The surface that this binder covered on the NadR/Ttd14 AAA domain-containing protein from Cronobacter was built from several helices and a loop bearing a tryptophan. Nonpolar side chains lay among charged ones, offering both greasy contacts and polar partners.

Target sequence: MTSTARKIVITGGPGGGKSTLLHILARAGWNTSPETGRAIIQEQMRTGGVALPWEDKAAFAALMFSREKHAWHAADAIDNVVFFDRGIPDIVGYLTLCELSVPEALHQAAMRLRYASTVFIAPPWEAIFTQDAERRQTFDEAVRTFEVMKRVYTRYGYQLAELPFTTPQARADWILAQTALIRPRQ

Starting binder, a 64-residue miniprotein with three helices: MSEKEREFLRELERLFIKWVRSFGPTEEQLKIALRWLNGELEQARKFYKAGLTASQAFYALFPL

Predicted structure:
């Protein structure tokens, strides 16, 4: 299995269960690489930094890019699969959603620092969001994020596989079957 | 400004405060974040005039 084939991205909008799925994979002994945005916000607030999404979206995206590049290269040293909670193309998607330009360096990295050709995407779950009007609007925005991420990953030459609407454990089993992965230890 | 627009801005602020608080800020950090949100008020009013709800405007400013 090539180093590129060992880097498996899981993407999607909010409310699709991606974090729970990544947690289950990690508890089962798979390597995971966390999304960078939340940790950057916490670190910038702790240190008095300005790279916050409400202060400087471009600086925030630049830190996400720097950290995600590092995570991509660190995964090369791991002689096993790494499940990425988002990838470099998600940062392109973030800037697209913000209606900000995509820096050339980010575009070049998205083309060159490759992940496995199949990217898994967590679709929004309508049943979770349809309990009232406010949740319906949140679902509609989750759909928009999902559609932007699908378009961005497709533009960079990936094939997207939508996660089934099932339990988080069954989702994990399904991903492992789709990638023909052997459990880390039997 | 109309009562509907005031309600929109109050709801936008509520969503923002809830989100920022999820990162565990100090009270001073929350006040700083709110000053930055206040700098977005002209854009927020454009979203209101375009027919967006406060939730849609919040997402447009701070997507994930």
């Amino acid at each position: 299995m090539t180093s590129t084939a060992r880097k498996i991205v899981i993407t999607g909008g909010p409310g699709g269960g991606k974090s729970t799925l990544l947690h289950i994979l990690a508890r089962a002994g798979w390597n995971t690489s966390p999304e960078t945005g939340r940790a950057i916000i916490q670190e910038q607030m702790r240190t008095g930094g300005v790279a916050l999404p409400w202060e400087d979206k471009a600086a925030f995206a630049a830190l996400m890019f720097s950290r995600e590049k590092h995570a991509w290269h660190a995964a090369d040293a791991i002689d096993n699969v790494v499940f990425f909670d988002r990838g470099i193309p998600d940062i392109v998607g973030y800037l697209t959603l913000c209606e900000l330009s995509v820096p050339e360096a980010l575009h070049q990295a998205a083309m060159r620092l490759r992940y496995a050709s199949t990217v898994f995407i967590a679709p929004p779950w309508e049943a979770i969001f349809t309990q009232d009007a406010e949740r319906r609007q949140t679902f509609d925005e989750a759909v928009r994020t999902f559609e932007v991420m699908k378009r961005v990953y497709t533009r960079y030459g990936y094939q997207l596989a939508e996660l089934p609407f099932t339990t988080p454990q069954a989702r994990a089993d399904w991903i492992l079957a789709q990638t023909a992965l052997i459990r880390p230890r039997q | 400004m109309s009562e509907k627009e005031r309600e929109f801005l109050r709801e936008l602020e509520r969503l923002f405060i809830k989100w920022v608080r999820s990162f565990g800020p100090t009270e001073e950090q929350l006040k700083i974040a709110l000053r930055w949100l206040n700098g977005e008020l002209e854009q927020a009013r454009k979203f209101y005039k375009a027919g967006l709800t406060a939730s849609q405007a919040f997402y447009a400013l701070f997507p994930l």

All structures and binding effects described here were predicted by computation, and none is an experimental finding.

In the starting model, binder residues F16, W19, V20 and F23 of the first helix, A33 and W36 of the second, and F62 of the tail gathered around target W54. Binder P25 and Q29 met target M45, while binder P63 rested on target Y94, L97 and C98. Each candidate was made from the current lead, the best design up to that point, and compared with it.

Introducing T53Y into the binder sharply decreased its predicted affinity. The threonine sat in the loop before the third helix and had no lasting contact with the target, yet the tyrosine variant could not be placed with confidence. The contacts did not explain this, though a bulky ring may have disturbed the binder's own turn. The starting design remained the lead.

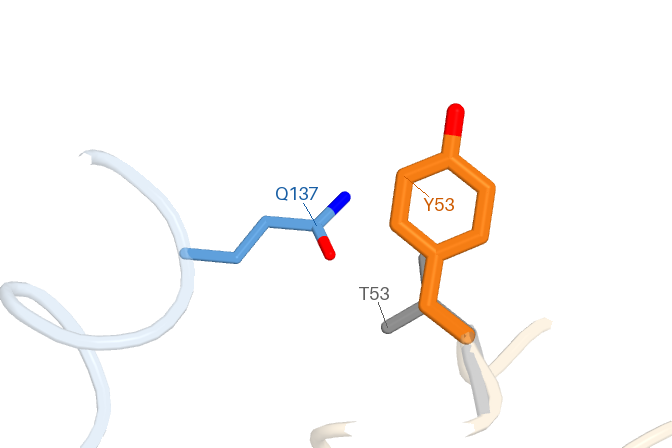
T53Y laid onto the earlier design's pose near target Q137, with the old side chain gray, the new one orange and target residues blue. The close-ups each come from a single predicted structure, whose polar contacts are dashed; some don't hold up in repeat predictions, and the text doesn't count them.

The next candidate combined I32N, Y59R and L61Q, and the computed verdict was a badly impaired binder. On the third helix, Y59 had leaned on target E141 and hydrogen-bonded to its backbone and to target T145. Arginine kept only the packing. Q61 preserved the backbone hydrogen bond to target K57, and N32 gave up a faint touch on target E55. The tyrosine's lost bonds were a plausible cause, but the swaps were not separated, and all were dropped.

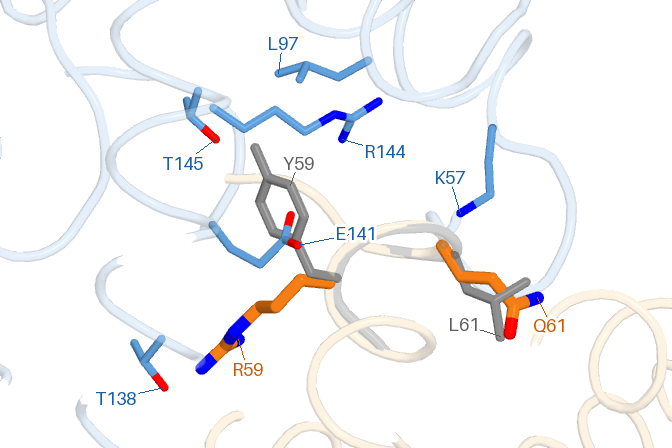
Y59R and L61Q with target K57, E141 and T145.

The predicted binding call for Y59L was a large loss. Leucine offered neither a flat ring to lay against target E141 nor a polar group for target T145, and no reliable bound arrangement emerged. Greasiness alone appeared insufficient at this polar patch, and the tyrosine stayed.

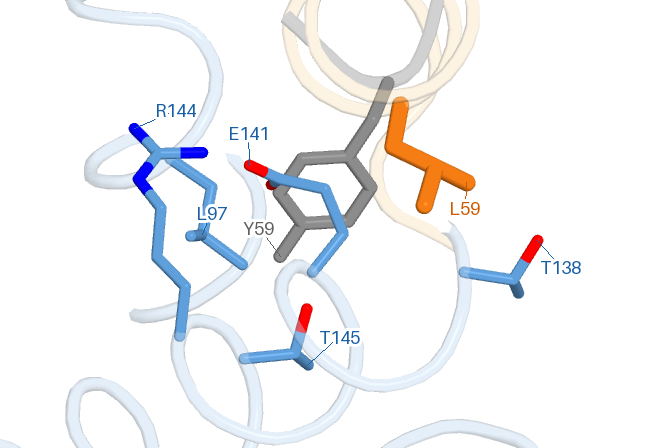
Y59L with target T138, E141 and T145.

Swapping in V20T greatly lowered the expected affinity. Valine, on the first helix, had pressed against target W54, whereas the threonine variant had no dependable fit to the target. The two side chains have nearly the same shape, so the likely problem was a hydroxyl replacing a methyl in a nonpolar cluster. The swap was discarded.

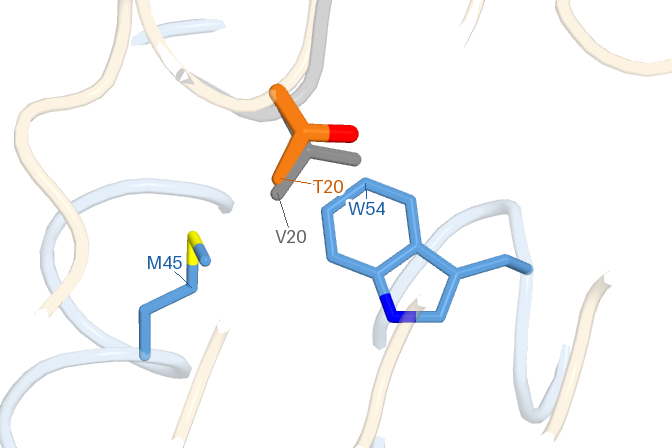
V20T beside target M45 and W54.

For A33V, the modelled verdict was an impaired binder. Both residues touched target W54 from the second helix, but farther away binder P63 lost target Y94, while binder S55 and Q56 gained hydrogen bonds to target E141. This suggested that the branched side chain nudged the binder into a less favorable seating. Alanine was retained.

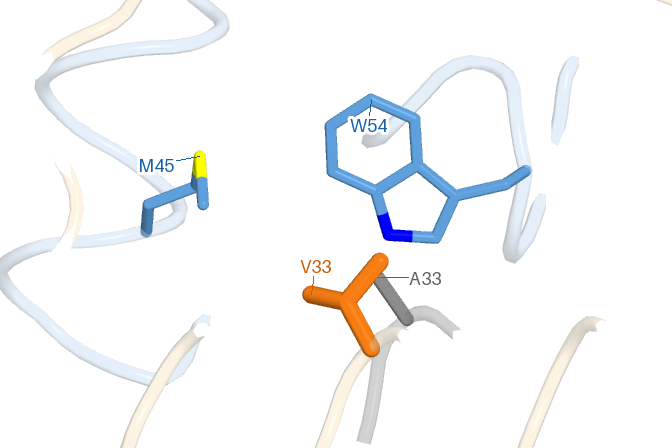
A33V beside target M45 and W54.

With A60M, the predicted call was a gain. Alanine, on the third helix, had only grazed target L97, while methionine reached far enough to lie against target R144. An arginine has a hydrocarbon stem beneath its charged tip, and a flexible nonpolar chain could plausibly make use of it. This candidate became the current lead.

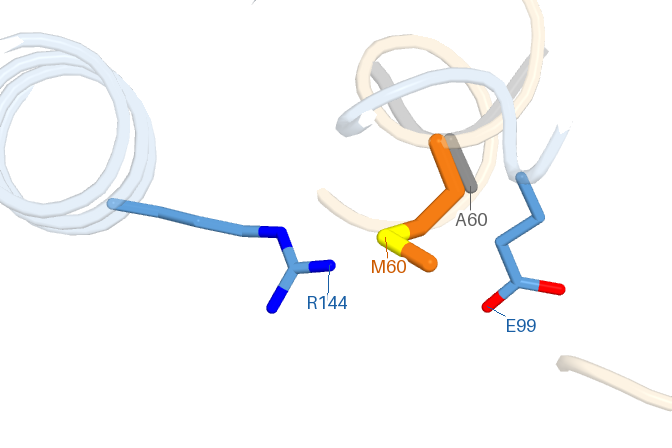
A60M with target E99 and R144.

Placing L64W at the end of the binder's tail decreased predicted affinity. Leucine had scarcely met target Y94, and tryptophan spread across target M64, R86, D90, Y94 and M149. The wider contact did not account for the loss, although covering charged groups without pairing them may have carried a cost. The lead kept its leucine.

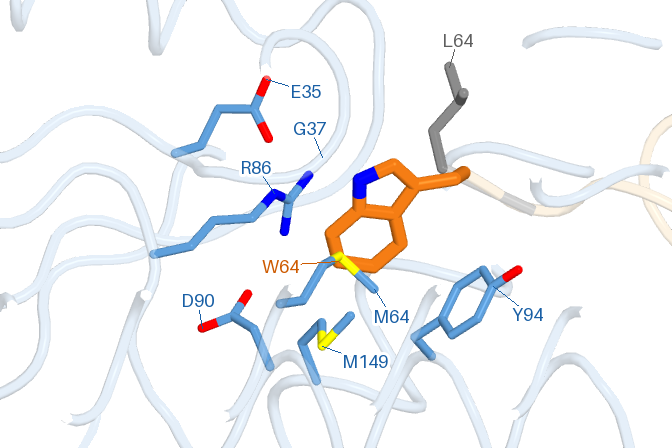
L64W among target M64, R86, D90, Y94 and M149.

The M60K candidate was computed to be an improved binder. It traded methionine's packing on target R144 for a salt bridge between the lysine and target E99. Both long side chains had found a partner apparently beyond alanine's reach, and here the charge pair seemed the more valuable. The lysine was carried into the new lead.

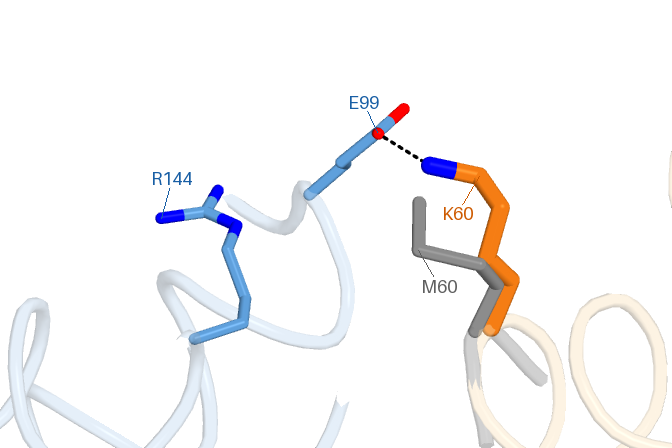
M60K with target E99 and R144.

For E40Y, Y48F and L64W together, the predicted call was essentially no change. On the second helix, E40 had hardly reached target K57; tyrosine hydrogen-bonded to that lysine and to the backbone of target W54, and packed on W54 as well. Position 48 stayed clear of the target. Binder L64, which in this lead lay on target Y94 and M149, gave way to the same broad tryptophan contact as before, and binder P63 lost target Y94. A helpful tyrosine may have offset a costly tryptophan, but that remained an inference. None of the swaps was kept.

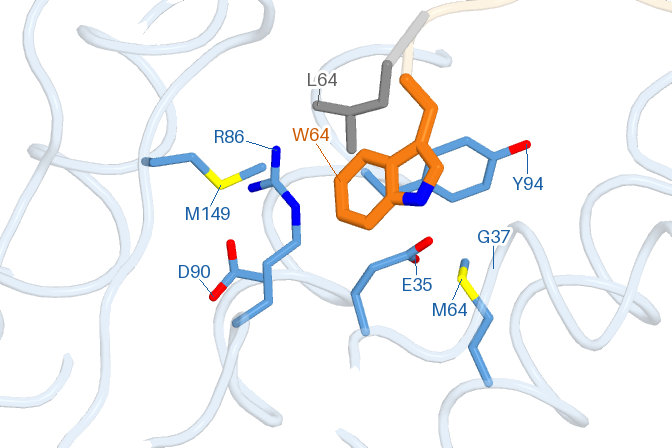
L64W with target R86, D90, Y94 and M149.

Introducing P25A left the modelled affinity about where it was. In the loop between the first two helices, alanine touched target M45 just as proline had. A small nonpolar contact seemed to be enough there, and the lead was unchanged.

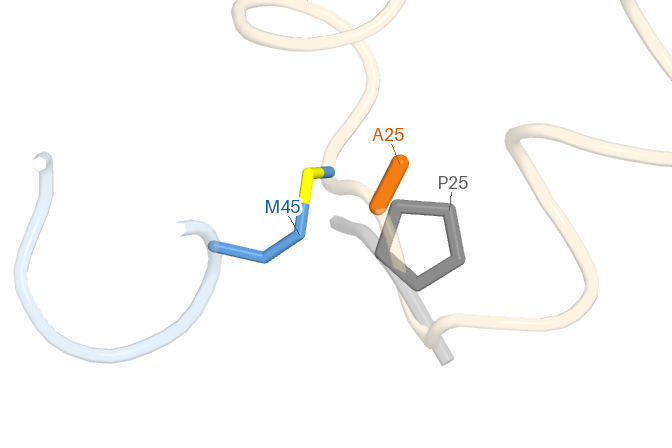
P25A against target M45.

The candidate bearing F23L, F58W and Y59E was predicted to be a far weaker binder. No trustworthy complex was obtained. Binder F23 had spanned target R38, I41, Q42 and W54, a broad seat for the smaller leucine to fill. Glutamate at 59 removed the ring and would have brought a negative charge near target E141, while F58 had made no stable target contact. The blame could not be divided, and the set was abandoned.

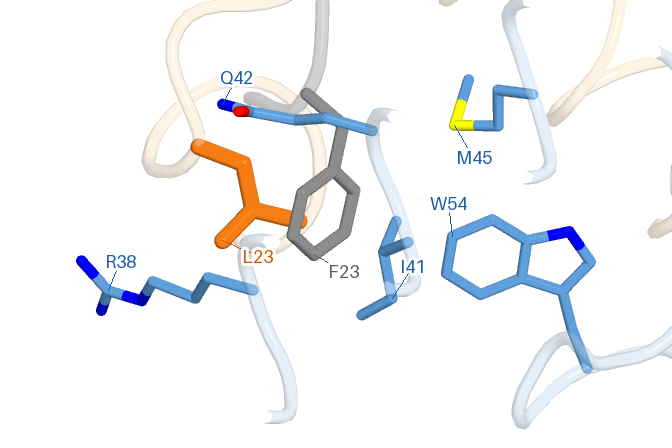
F23L with target R38, I41, Q42 and W54.

The computed call for L64H was no appreciable change. Histidine left target Y94 and M149 and merely brushed target P14, while binder F62 and P63 lost their contacts with target P53 and Y94, respectively. The final residue's packing therefore appeared to contribute little. Leucine stayed in the lead.

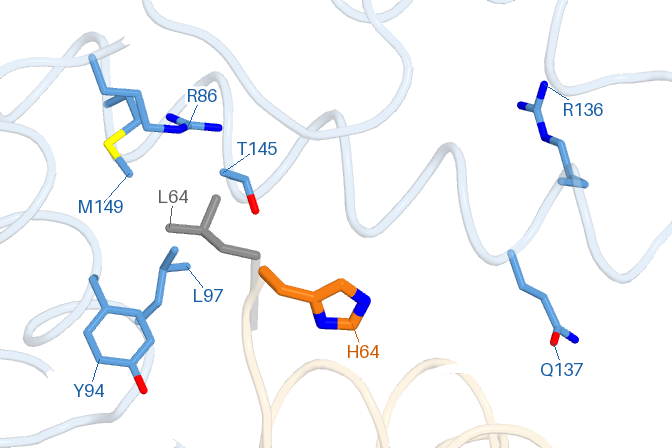
L64H near target R86, Y94 and M149.

Making E40Y, Y59H and K60R together increased predicted affinity. Binder Y40 again replaced a marginal contact with a hydrogen bond to the backbone of target W54, and it packed on target W54 and K57. H59 gave up the hydrogen bond to target T145 but laid its ring against target T138 and E141, hinting that a polar aromatic ring mattered more than that particular bond. R60 moved the salt bridge from target E99 to target E141 and packed on target E141 and R144, despite sharing the latter's charge. No single swap could be credited, and all three entered the current lead.

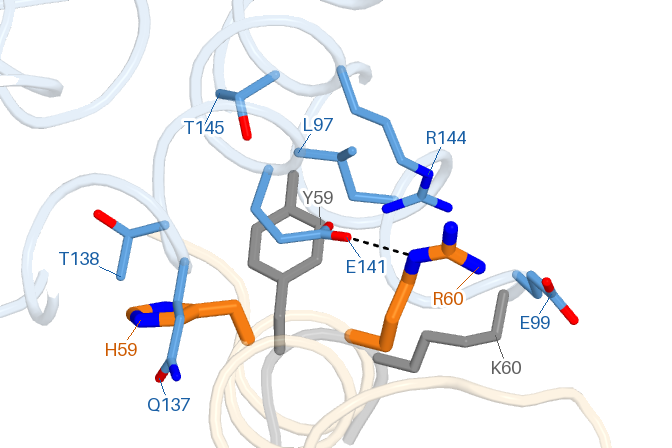
Y59H and K60R with target E99, T138, E141, R144 and T145.

For Q29M, I32V and L61R, the modelled verdict was a severely impaired binder. Methionine on the second helix touched target M45 and G48 but could not repeat glutamine's hydrogen bond to the M45 backbone. V32, like isoleucine, only skimmed target E55. R61 exchanged the backbone bond to target K57 for a bond to the backbone of target P53, bringing its positive charge close to that lysine. Binder W36 also lost target E55, and binder Y40 lost its bond to target W54. Either lost hydrogen bonds or repulsion could have contributed, and the lead stood.

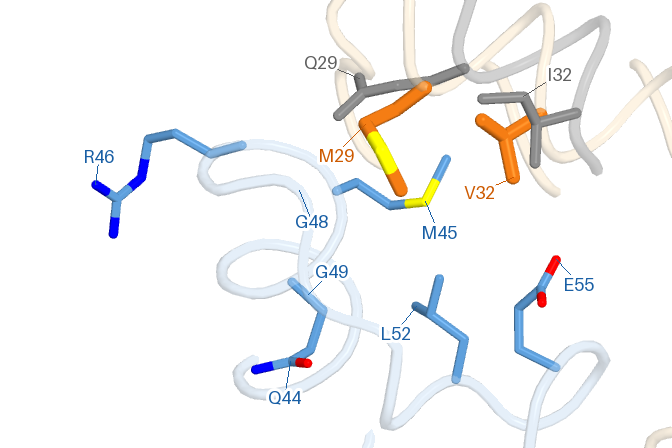
Q29M and I32V with target M45, G48 and E55.

The predicted call for F16H, V20I and F23Y, all on the first helix, was a loss. H16 no longer held target W54, though I20 still did. Y23 gained a hydrogen bond to target R38 but also left W54. Binder Y40 came away from that tryptophan too, and binder S22 lost its backbone bond to target R38. The thinner enclosure of W54 was a likely explanation, without pointing to any one swap. These changes were not adopted.

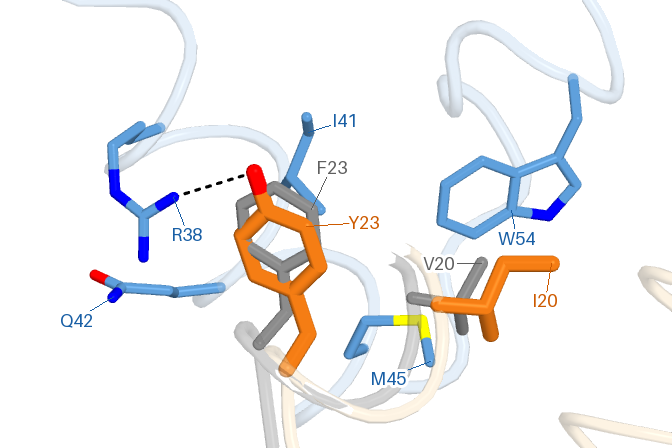
F23Y and V20I with target R38, I41, Q42 and W54.

The best design overall was thus the lead carrying E40Y, Y59H and A60R relative to the start. It was predicted to bind far better than the starting binder, with a confidently modelled interface.

Final binder: MSEKEREFLRELERLFIKWVRSFGPTEEQLKIALRWLNGYLEQARKFYKAGLTASQAFHRLFPL

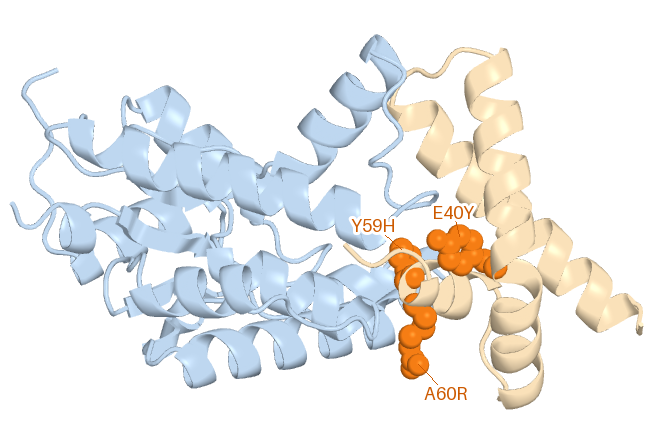
The whole final complex, with the target pale blue, the binder pale orange and side chains that differ from the start as orange spheres.

Taken together, the predictions favored a close, largely nonpolar enclosure of target W54, formed by aromatic residues at binder positions 16, 19, 23, 36 and 62, valine at 20 and a small alanine at 33. Tyrosine at 40 extended it and added a hydrogen bond, though it was never tested alone. The best model also kept binder Q29 bonded to the backbone of target M45 and binder P63 against target Y94, L97 and C98. At the charged patch around target E141, the predictions favored a polar ring at binder position 59, tyrosine or histidine, and a long, preferably positive side chain at 60.

Binder positions 25 and 64 tolerated alanine and histidine, respectively. The models argued against a hydroxyl at 20, extra bulk at 33, tyrosine at 53, leucine at 59 and tryptophan alone at 64. Less certainly, because they came with other swaps, they disfavored charged replacements at 59 and 61 and changes to the phenylalanines that held target W54.